User: The target is the flagellar protein FliT from Thalassomonas: MDKNKLVLSMRKNITLLTKAMVVAANDFQINRVAELDQKVTQLLSQLIDKPELRNALKTELDALYQSHQRLLQDCRLGRDAIRESLKYLQKNKEGLLAYQEMDEQ
The starting binder is a nanobody: QVQLQESGGGLVQPGGSLRLSCAASGFTFSDYYMRWYRQAPGEEREFVAFISPRLGTTNYADSVKGRFTISRDNGKNTLYLQMNSLKPEDTAVYFCVAFNWSFDPSWGQGTQVTVSS

The predicted pose of the binder on its target:
């Protein structure tokens, strides 16, 4: 595959991956974070030794970077919020069960 | 001022195991993608394994998949490569490499692994 065909193919793949990460962030698809991180990891592994290809794809890689950082940040914030809600519910459940045990005596 | 120091190389028999370590300093280790490369005499450098920051998502060369495991301990700023079922073809100098989205990689000095009867 010549250089122009390779650049066009990679541009398409990077753009599709960026769109998938934007959709995952917008729609709160937390279950896809590991899958999308794997695809980013594999893509970056292919590009590290190819500076001409990276230079040709700089705009697309910048967009990919931003969407990936947003997805990871949104996933972290969502997991933290869920964790705090679960701690609160567990605390209330334990208090309710303790009260219930006292009342039965 | 990134510094990477590999260790754990040596001479081992076919079928044996080695664990390589790469101690990192001078940067925020947990923000960096980490890689292992290897180079045998007269050969081009070969990708071995790759691990993402934060989530620890991994990628392997087909030649080592199932035998080698890349891992990281962000609390110790250390990268590992567990190498099992070693073959003479695995004989090489192994390098750890750090990079982020600026694509300005930093390389270690390398550690020799020799698999021979």
């Amino acid at each position: 595959m010549d250089k122009n065909k390779l650049v066009l193919s990679m541009r398409k793949n990077i753009t599709l991956l960026t769109k998938a990460m934007v959709v995952a962030a917008n729609d709160f698809q937390i279950n896809r974070v590991a899958e999308l991180d794997q695809k980013v990891t594999q893509l970056l592994s292919q590009l590290i030794d190819k500076p001409e290809l990276r230079n040709a794809l700089k705009t697309e890689l910048d967009a990919l970077y931003q969407s990936h950082q947003r997805l990871l940040q949104d996933c972290r914030l969502g997991r933290d919020a869920i964790r705090e809600s679960l701690k609160y519910l567990q605390k209330n459940k334990e208090g309710l069960l303790a009260y219930q045990e006292m009342d039965e005596q | 001022q990134v510094q990477l120091q590999e260790s754990g190389g040596g001479l081992v028999q076919p079928g044996g195991s080695l664990r390589l370590s790469c101690a990192a300093s001078g940067f925020t280790f947990s923000d960096y993608y980490m890689r292992w490369y290897r180079q045998a005499p007269g050969e081009e450098r070969e990708f071995v394994a790759f691990i993402s920051p934060r989530l620890g998502t991994t990628n392997y060369a087909d030649s080592v998949k199932g035998r080698f495991t890349i891992s990281r301990d962000n609390g110790k700023n250390t990268l590992y490569l567990q190498m099992n079922s070693l073959k003479p073809e695995d004989t090489a100098v192994y390098f750890c490499v750090a990079f982020n989205w600026s694509f300005d990689p930093s390389w270690g000095q390398g550690t020799q692994v020799t698999v021979s009867s």
Where do they meet?

Advisor: On a helical surface of the target. CDR2 sits by target D37 and Q38, while CDR1 and CDR3 cover a hydrophobic patch around target L44 and I48. Numbering runs sequentially along each chain, not by an antibody scheme. All structures and outcomes here are computed predictions, not assay results. Each mutant is compared with the parent, the best design so far.

User: Does Y33T weaken or strengthen the binder's association with the target?

Advisor: It is predicted to do neither. In CDR1, tyrosine lies against target L44, whereas the smaller threonine meets target T41. Nearby hydrogen bonds rearrange, and the gains and losses seem to cancel.

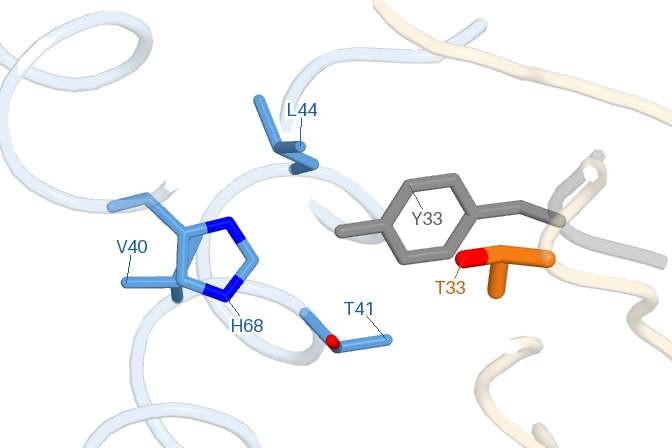
Y33T beside target T41 and L44, with the old side chain gray, the new one orange and target residues blue. The close-ups each come from a single predicted structure, whose polar contacts are dashed; the text follows the consensus of the predictions, so the two can differ.

User: Estimate whether S52T improves, impairs or maintains binding.

Advisor: It likely impairs it severely. This CDR2 serine hydrogen-bonds to target D37. Threonine keeps a hydroxyl, yet no reliable complex emerges, perhaps because its extra methyl crowds a tight spot.

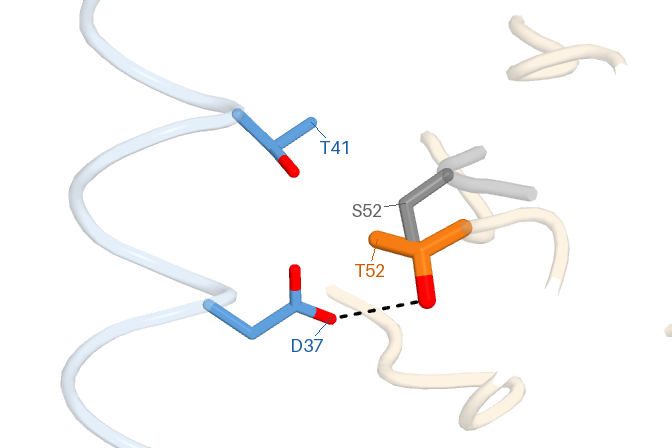
S52T beside target D37 and T41.

User: In which direction does Y33H/T58Y push binding?

Advisor: Sharply downward, in the prediction. Binder Y33 rests on target L44, and T58 in CDR2 only grazes target Q38. The mutant has no dependable placement, so contacts cannot show which edit is responsible.

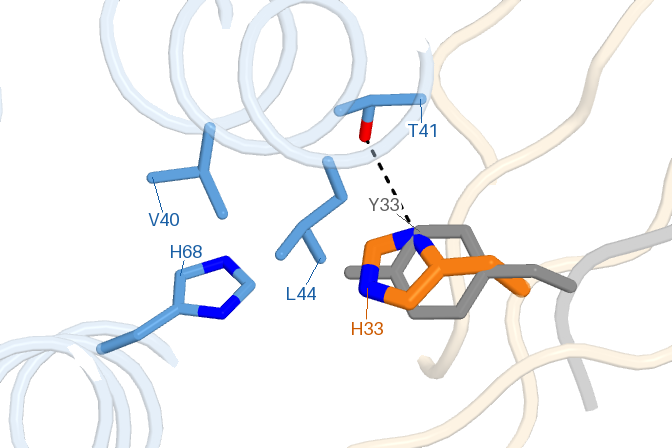
Y33H near target V40, T41, L44 and H68.

User: If we make T57M, do we lose affinity?

Advisor: No, predicted affinity is kept, and the parent stays. This CDR2 position gives up its hydrogen bond to target D37, but methionine still lies along target D37 and Q38 and reaches A34, which may compensate.

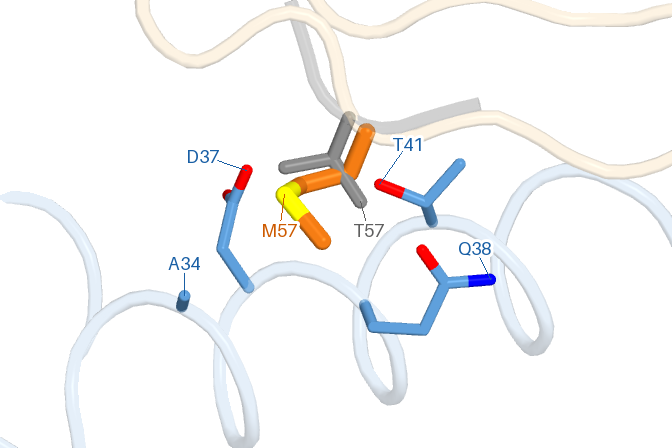
T57M beside target A34, D37 and Q38.

User: Does W101Y weaken or strengthen the association?

Advisor: It weakens it in the model. The CDR3 tryptophan nestles among target V40, L44, L64 and Y65. Tyrosine yields no trustworthy pose, possibly because a single ring covers too little of that hydrophobic surface.

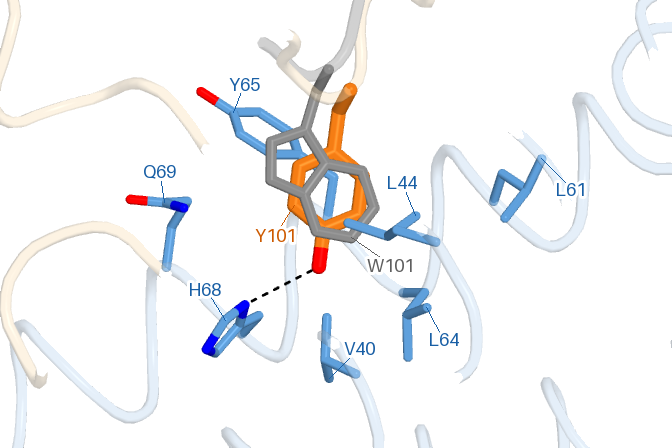
W101Y among target V40, L44, L64 and Y65.

User: What is your estimate for L55I?

Advisor: It likely maintains binding, leaving the parent in place. Isoleucine keeps this CDR2 position against target D37 and L72 and adds target V33. Binder R54 also gains a hydrogen bond to target Q69, without a clear net benefit.

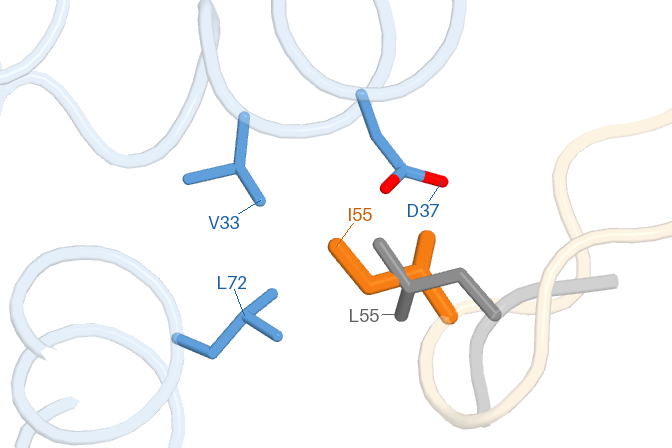
L55I beside target V33, D37 and L72.

User: Which way does R35K/S52K push binding?

Advisor: Steeply downward, as computed. Binder R35, in CDR1, hydrogen-bonds to the target S45 backbone and leans on target I48, while binder S52 bonds to target D37. The mutant finds no convincing pose. Lysine may be too long for position 52, but the edits are not separated.

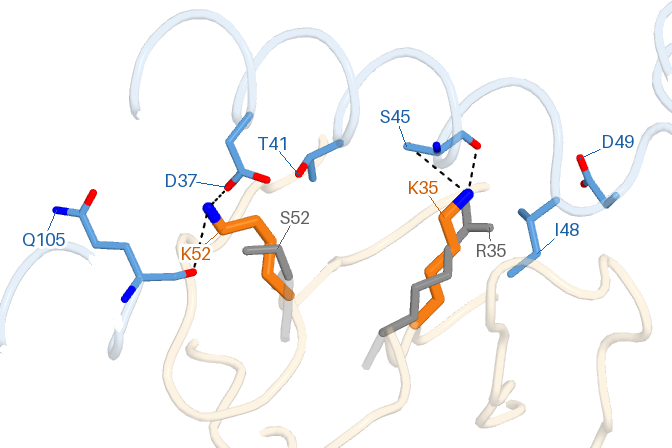
R35K/S52K near target D37, T41, S45 and I48.

User: Do we lose affinity with R35W/F99L?

Advisor: Yes, predicted affinity falls a long way. Both original side chains touch target I48, and F99 in CDR3 also covers target L44. No reliable complex remains. Added bulk at 35, the lost ring at 99, or both could be responsible.

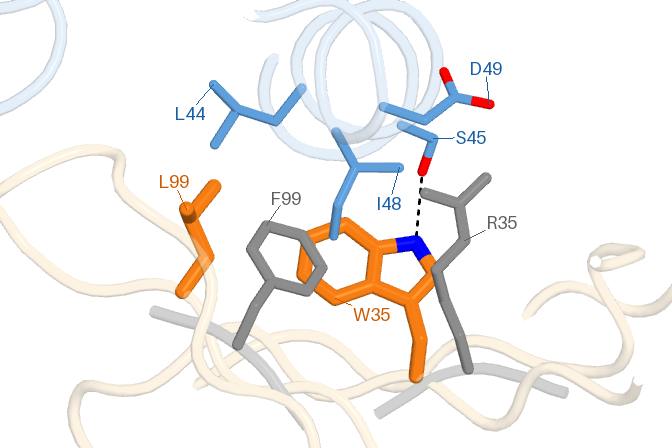
R35W/F99L near target L44, S45, I48 and D49.

User: Does T57L weaken or strengthen the association?

Advisor: It is predicted to weaken it greatly, leaving the binder's placement uncertain. Losing the hydrogen bond to target D37 cannot be the whole reason, since methionine loses it too. Leucine's branched end may fit less easily than a flexible, unbranched chain.

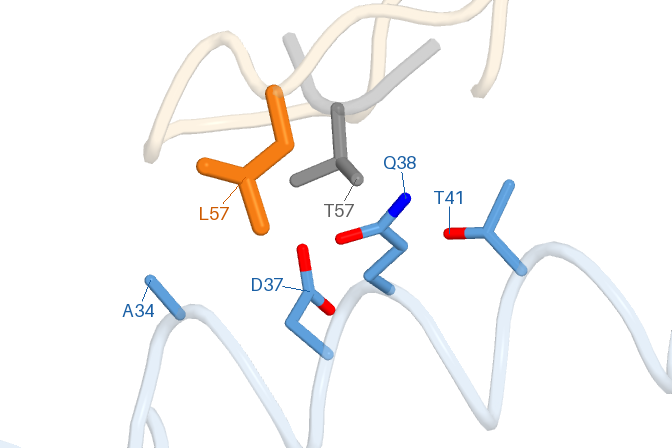
T57L beside target A34, D37 and Q38.

User: Would R35L improve, impair or maintain binding?

Advisor: It likely improves it, and this mutant becomes the parent. Leucine drops the hydrogen bond to the target S45 backbone but stays against target I48, a hydrophobic neighbor that plausibly suits it better than a charged arginine. Binder Y33 gains a hydrogen bond to target H68, while framework Y37 loses its bond to target D49.

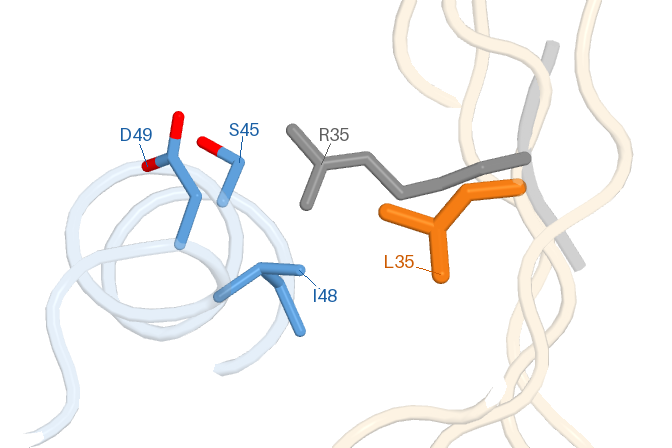
R35L beside target S45, I48 and D49.

User: In which direction does W101F push binding?

Advisor: Far downward, by prediction. In this parent, tryptophan touches target V40, L44, L61, L64 and Y65, and phenylalanine gives no credible pose. Together with the tyrosine result, that suggests the pocket needs the larger double ring.

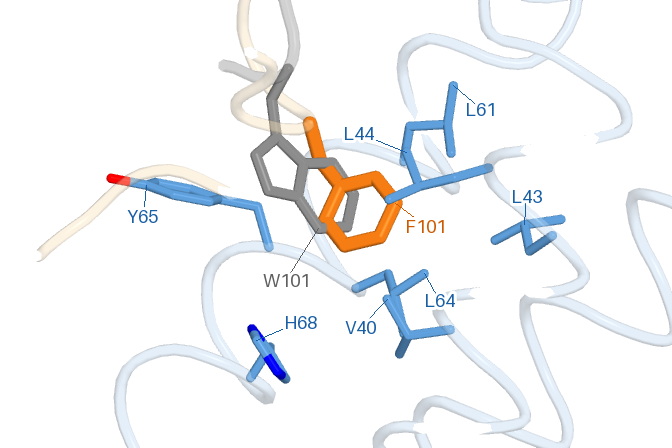
W101F among target V40, L44, L61, L64 and Y65.

User: If we make F99G, do we lose affinity?

Advisor: Yes, predicted affinity drops steeply. Phenylalanine covers target L44 and I48, whereas glycine makes no consistent contact. Removing the ring probably leaves a gap and may loosen CDR3.

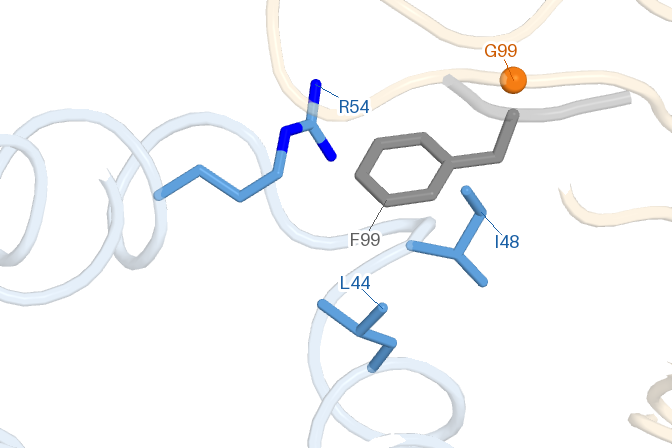
F99G near target L44, I48 and R54.

User: Does F50S/T57S weaken or strengthen the association?

Advisor: It strengthens it in the model, so both edits join R35L in the parent. At 50 in CDR2, a ring lying over target T41, L44 and S45 gives way to a serine that hydrogen-bonds to target S45. Binder S57 keeps threonine's bond to target D37. Binder Y33 and S52 now meet target T41, though Y33 loses its bond to target H68. Smaller side chains may let the loop settle closer, but neither edit can be credited alone.

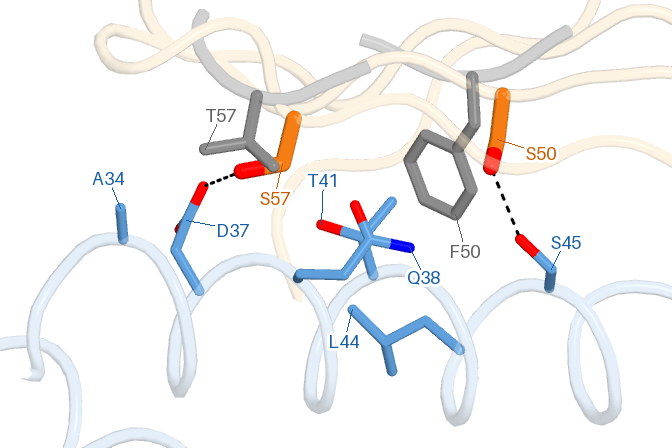
F50S/T57S near target D37, Q38, T41, L44 and S45.

User: Estimate the effect of L55F/S57P on binding.

Advisor: It likely impairs it badly. The binder shifts: position 55 leaves target D37 and L72 for target R76, and proline touches target D37 and L72 without serine's hydrogen bond. The bulkier ring or the stiffer backbone could be displacing CDR2.

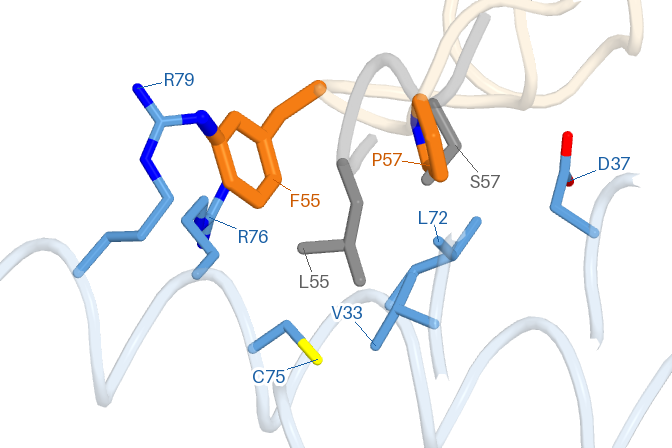
L55F/S57P near target D37, L72 and R76, with the old binder laid onto the new pose.

User: Which way does F99I push binding?

Advisor: Downward, as modelled. Isoleucine holds on to target I48 but no longer reaches target L44, and binder S50 loses its hydrogen bond to target S45. Spanning both hydrophobic residues seems to take phenylalanine's broad ring.

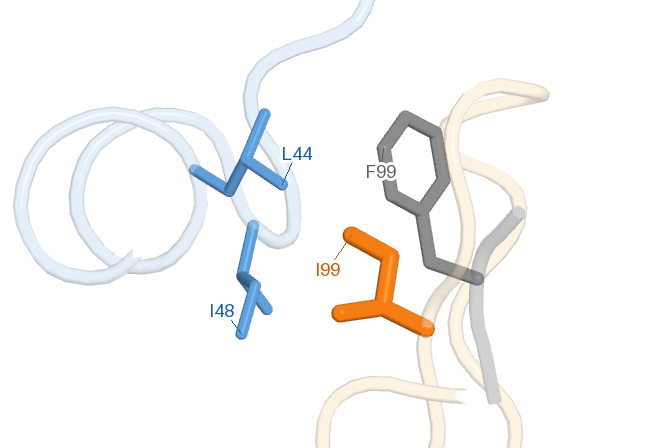
F99I beside target L44 and I48.

User: Does T58A cost us affinity?

Advisor: No, affinity is expected to hold, and the parent is unchanged. Position 58 hydrogen-bonds to target Q38 through its backbone, which alanine does equally well. Binder N59 adds a bond to the target Q38 backbone, with little overall effect.

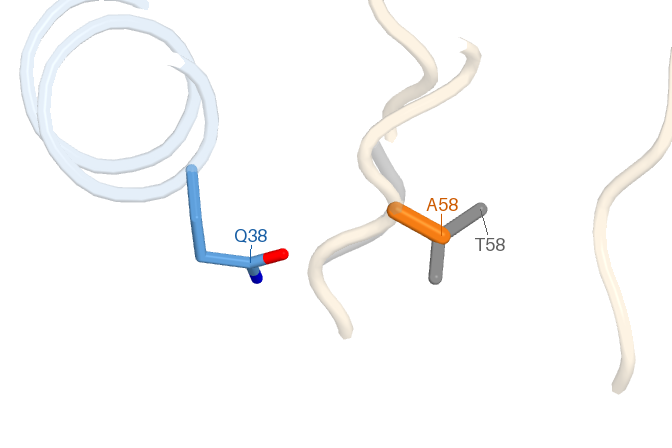
T58A beside target Q38.

User: Does S50F/P105E weaken or strengthen the association?

Advisor: The prediction is that it weakens it. Phenylalanine returns to target T41, L44 and S45 at the cost of serine's hydrogen bond. In CDR3, proline rests on target I48 and R54; glutamate forms a salt bridge with that arginine but sits near the like-charged target D49. Repulsion, the restored bulk, or both may outweigh the bridge.

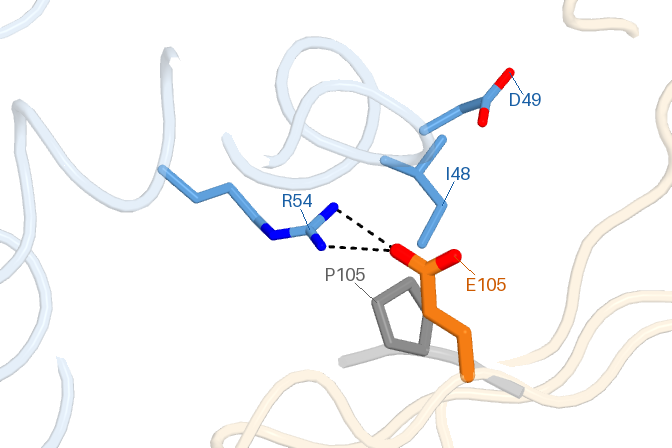
P105E near target I48, D49 and R54.

User: Would P105Q improve, impair or maintain binding?

Advisor: It likely improves it, and the edit is kept. Glutamine leaves target R54 but stays against target I48 and hydrogen-bonds to its backbone. Proline cannot donate such a bond, and the neutral amide brings no negative charge toward target D49. Binder W101 also reaches target H68 and F103 regains target L44, although framework Y37 loses contacts.

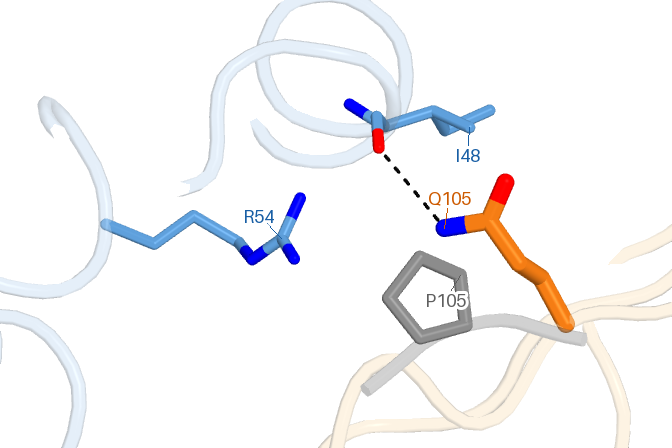
P105Q beside target I48 and R54.

User: Which design is best overall?

Advisor: R35L/F50S/T57S/P105Q, which has a confidently modelled interface and is predicted to bind far better than the start: QVQLQESGGGLVQPGGSLRLSCAASGFTFSDYYMLWYRQAPGEEREFVASISPRLGSTNYADSVKGRFTISRDNGKNTLYLQMNSLKPEDTAVYFCVAFNWSFDQSWGQGTQVTVSS

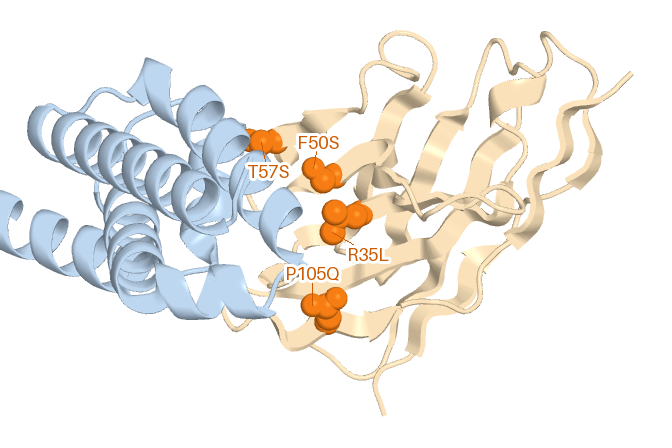
The whole final complex, with the target pale blue, the binder pale orange and side chains that differ from the start as orange spheres.

User: What does this target want from a binder?

Advisor: The predictions favor large aromatics on its hydrophobic patch: binder W101 among target V40, L44, L64 and Y65, and F99 across target L44 and I48, with F103 alongside. Around target I48, they prefer leucine to arginine at binder position 35, and glutamine to proline at 105.

In CDR2 they favor small hydroxyl side chains, with S52 and S57 bonding to target D37. Serine at 50 is supported only in combination, and its bond to target S45 is not evident in the final model. Leucine or isoleucine suits 55, while 33 tolerates threonine and 58 alanine.

They argue against smaller side chains at 99 or 101, even slight extra bulk at 52, and leucine at 57. Phenylalanine at 55, proline at 57 and an acidic residue near target D49 are also suspect, though each appears only alongside another edit.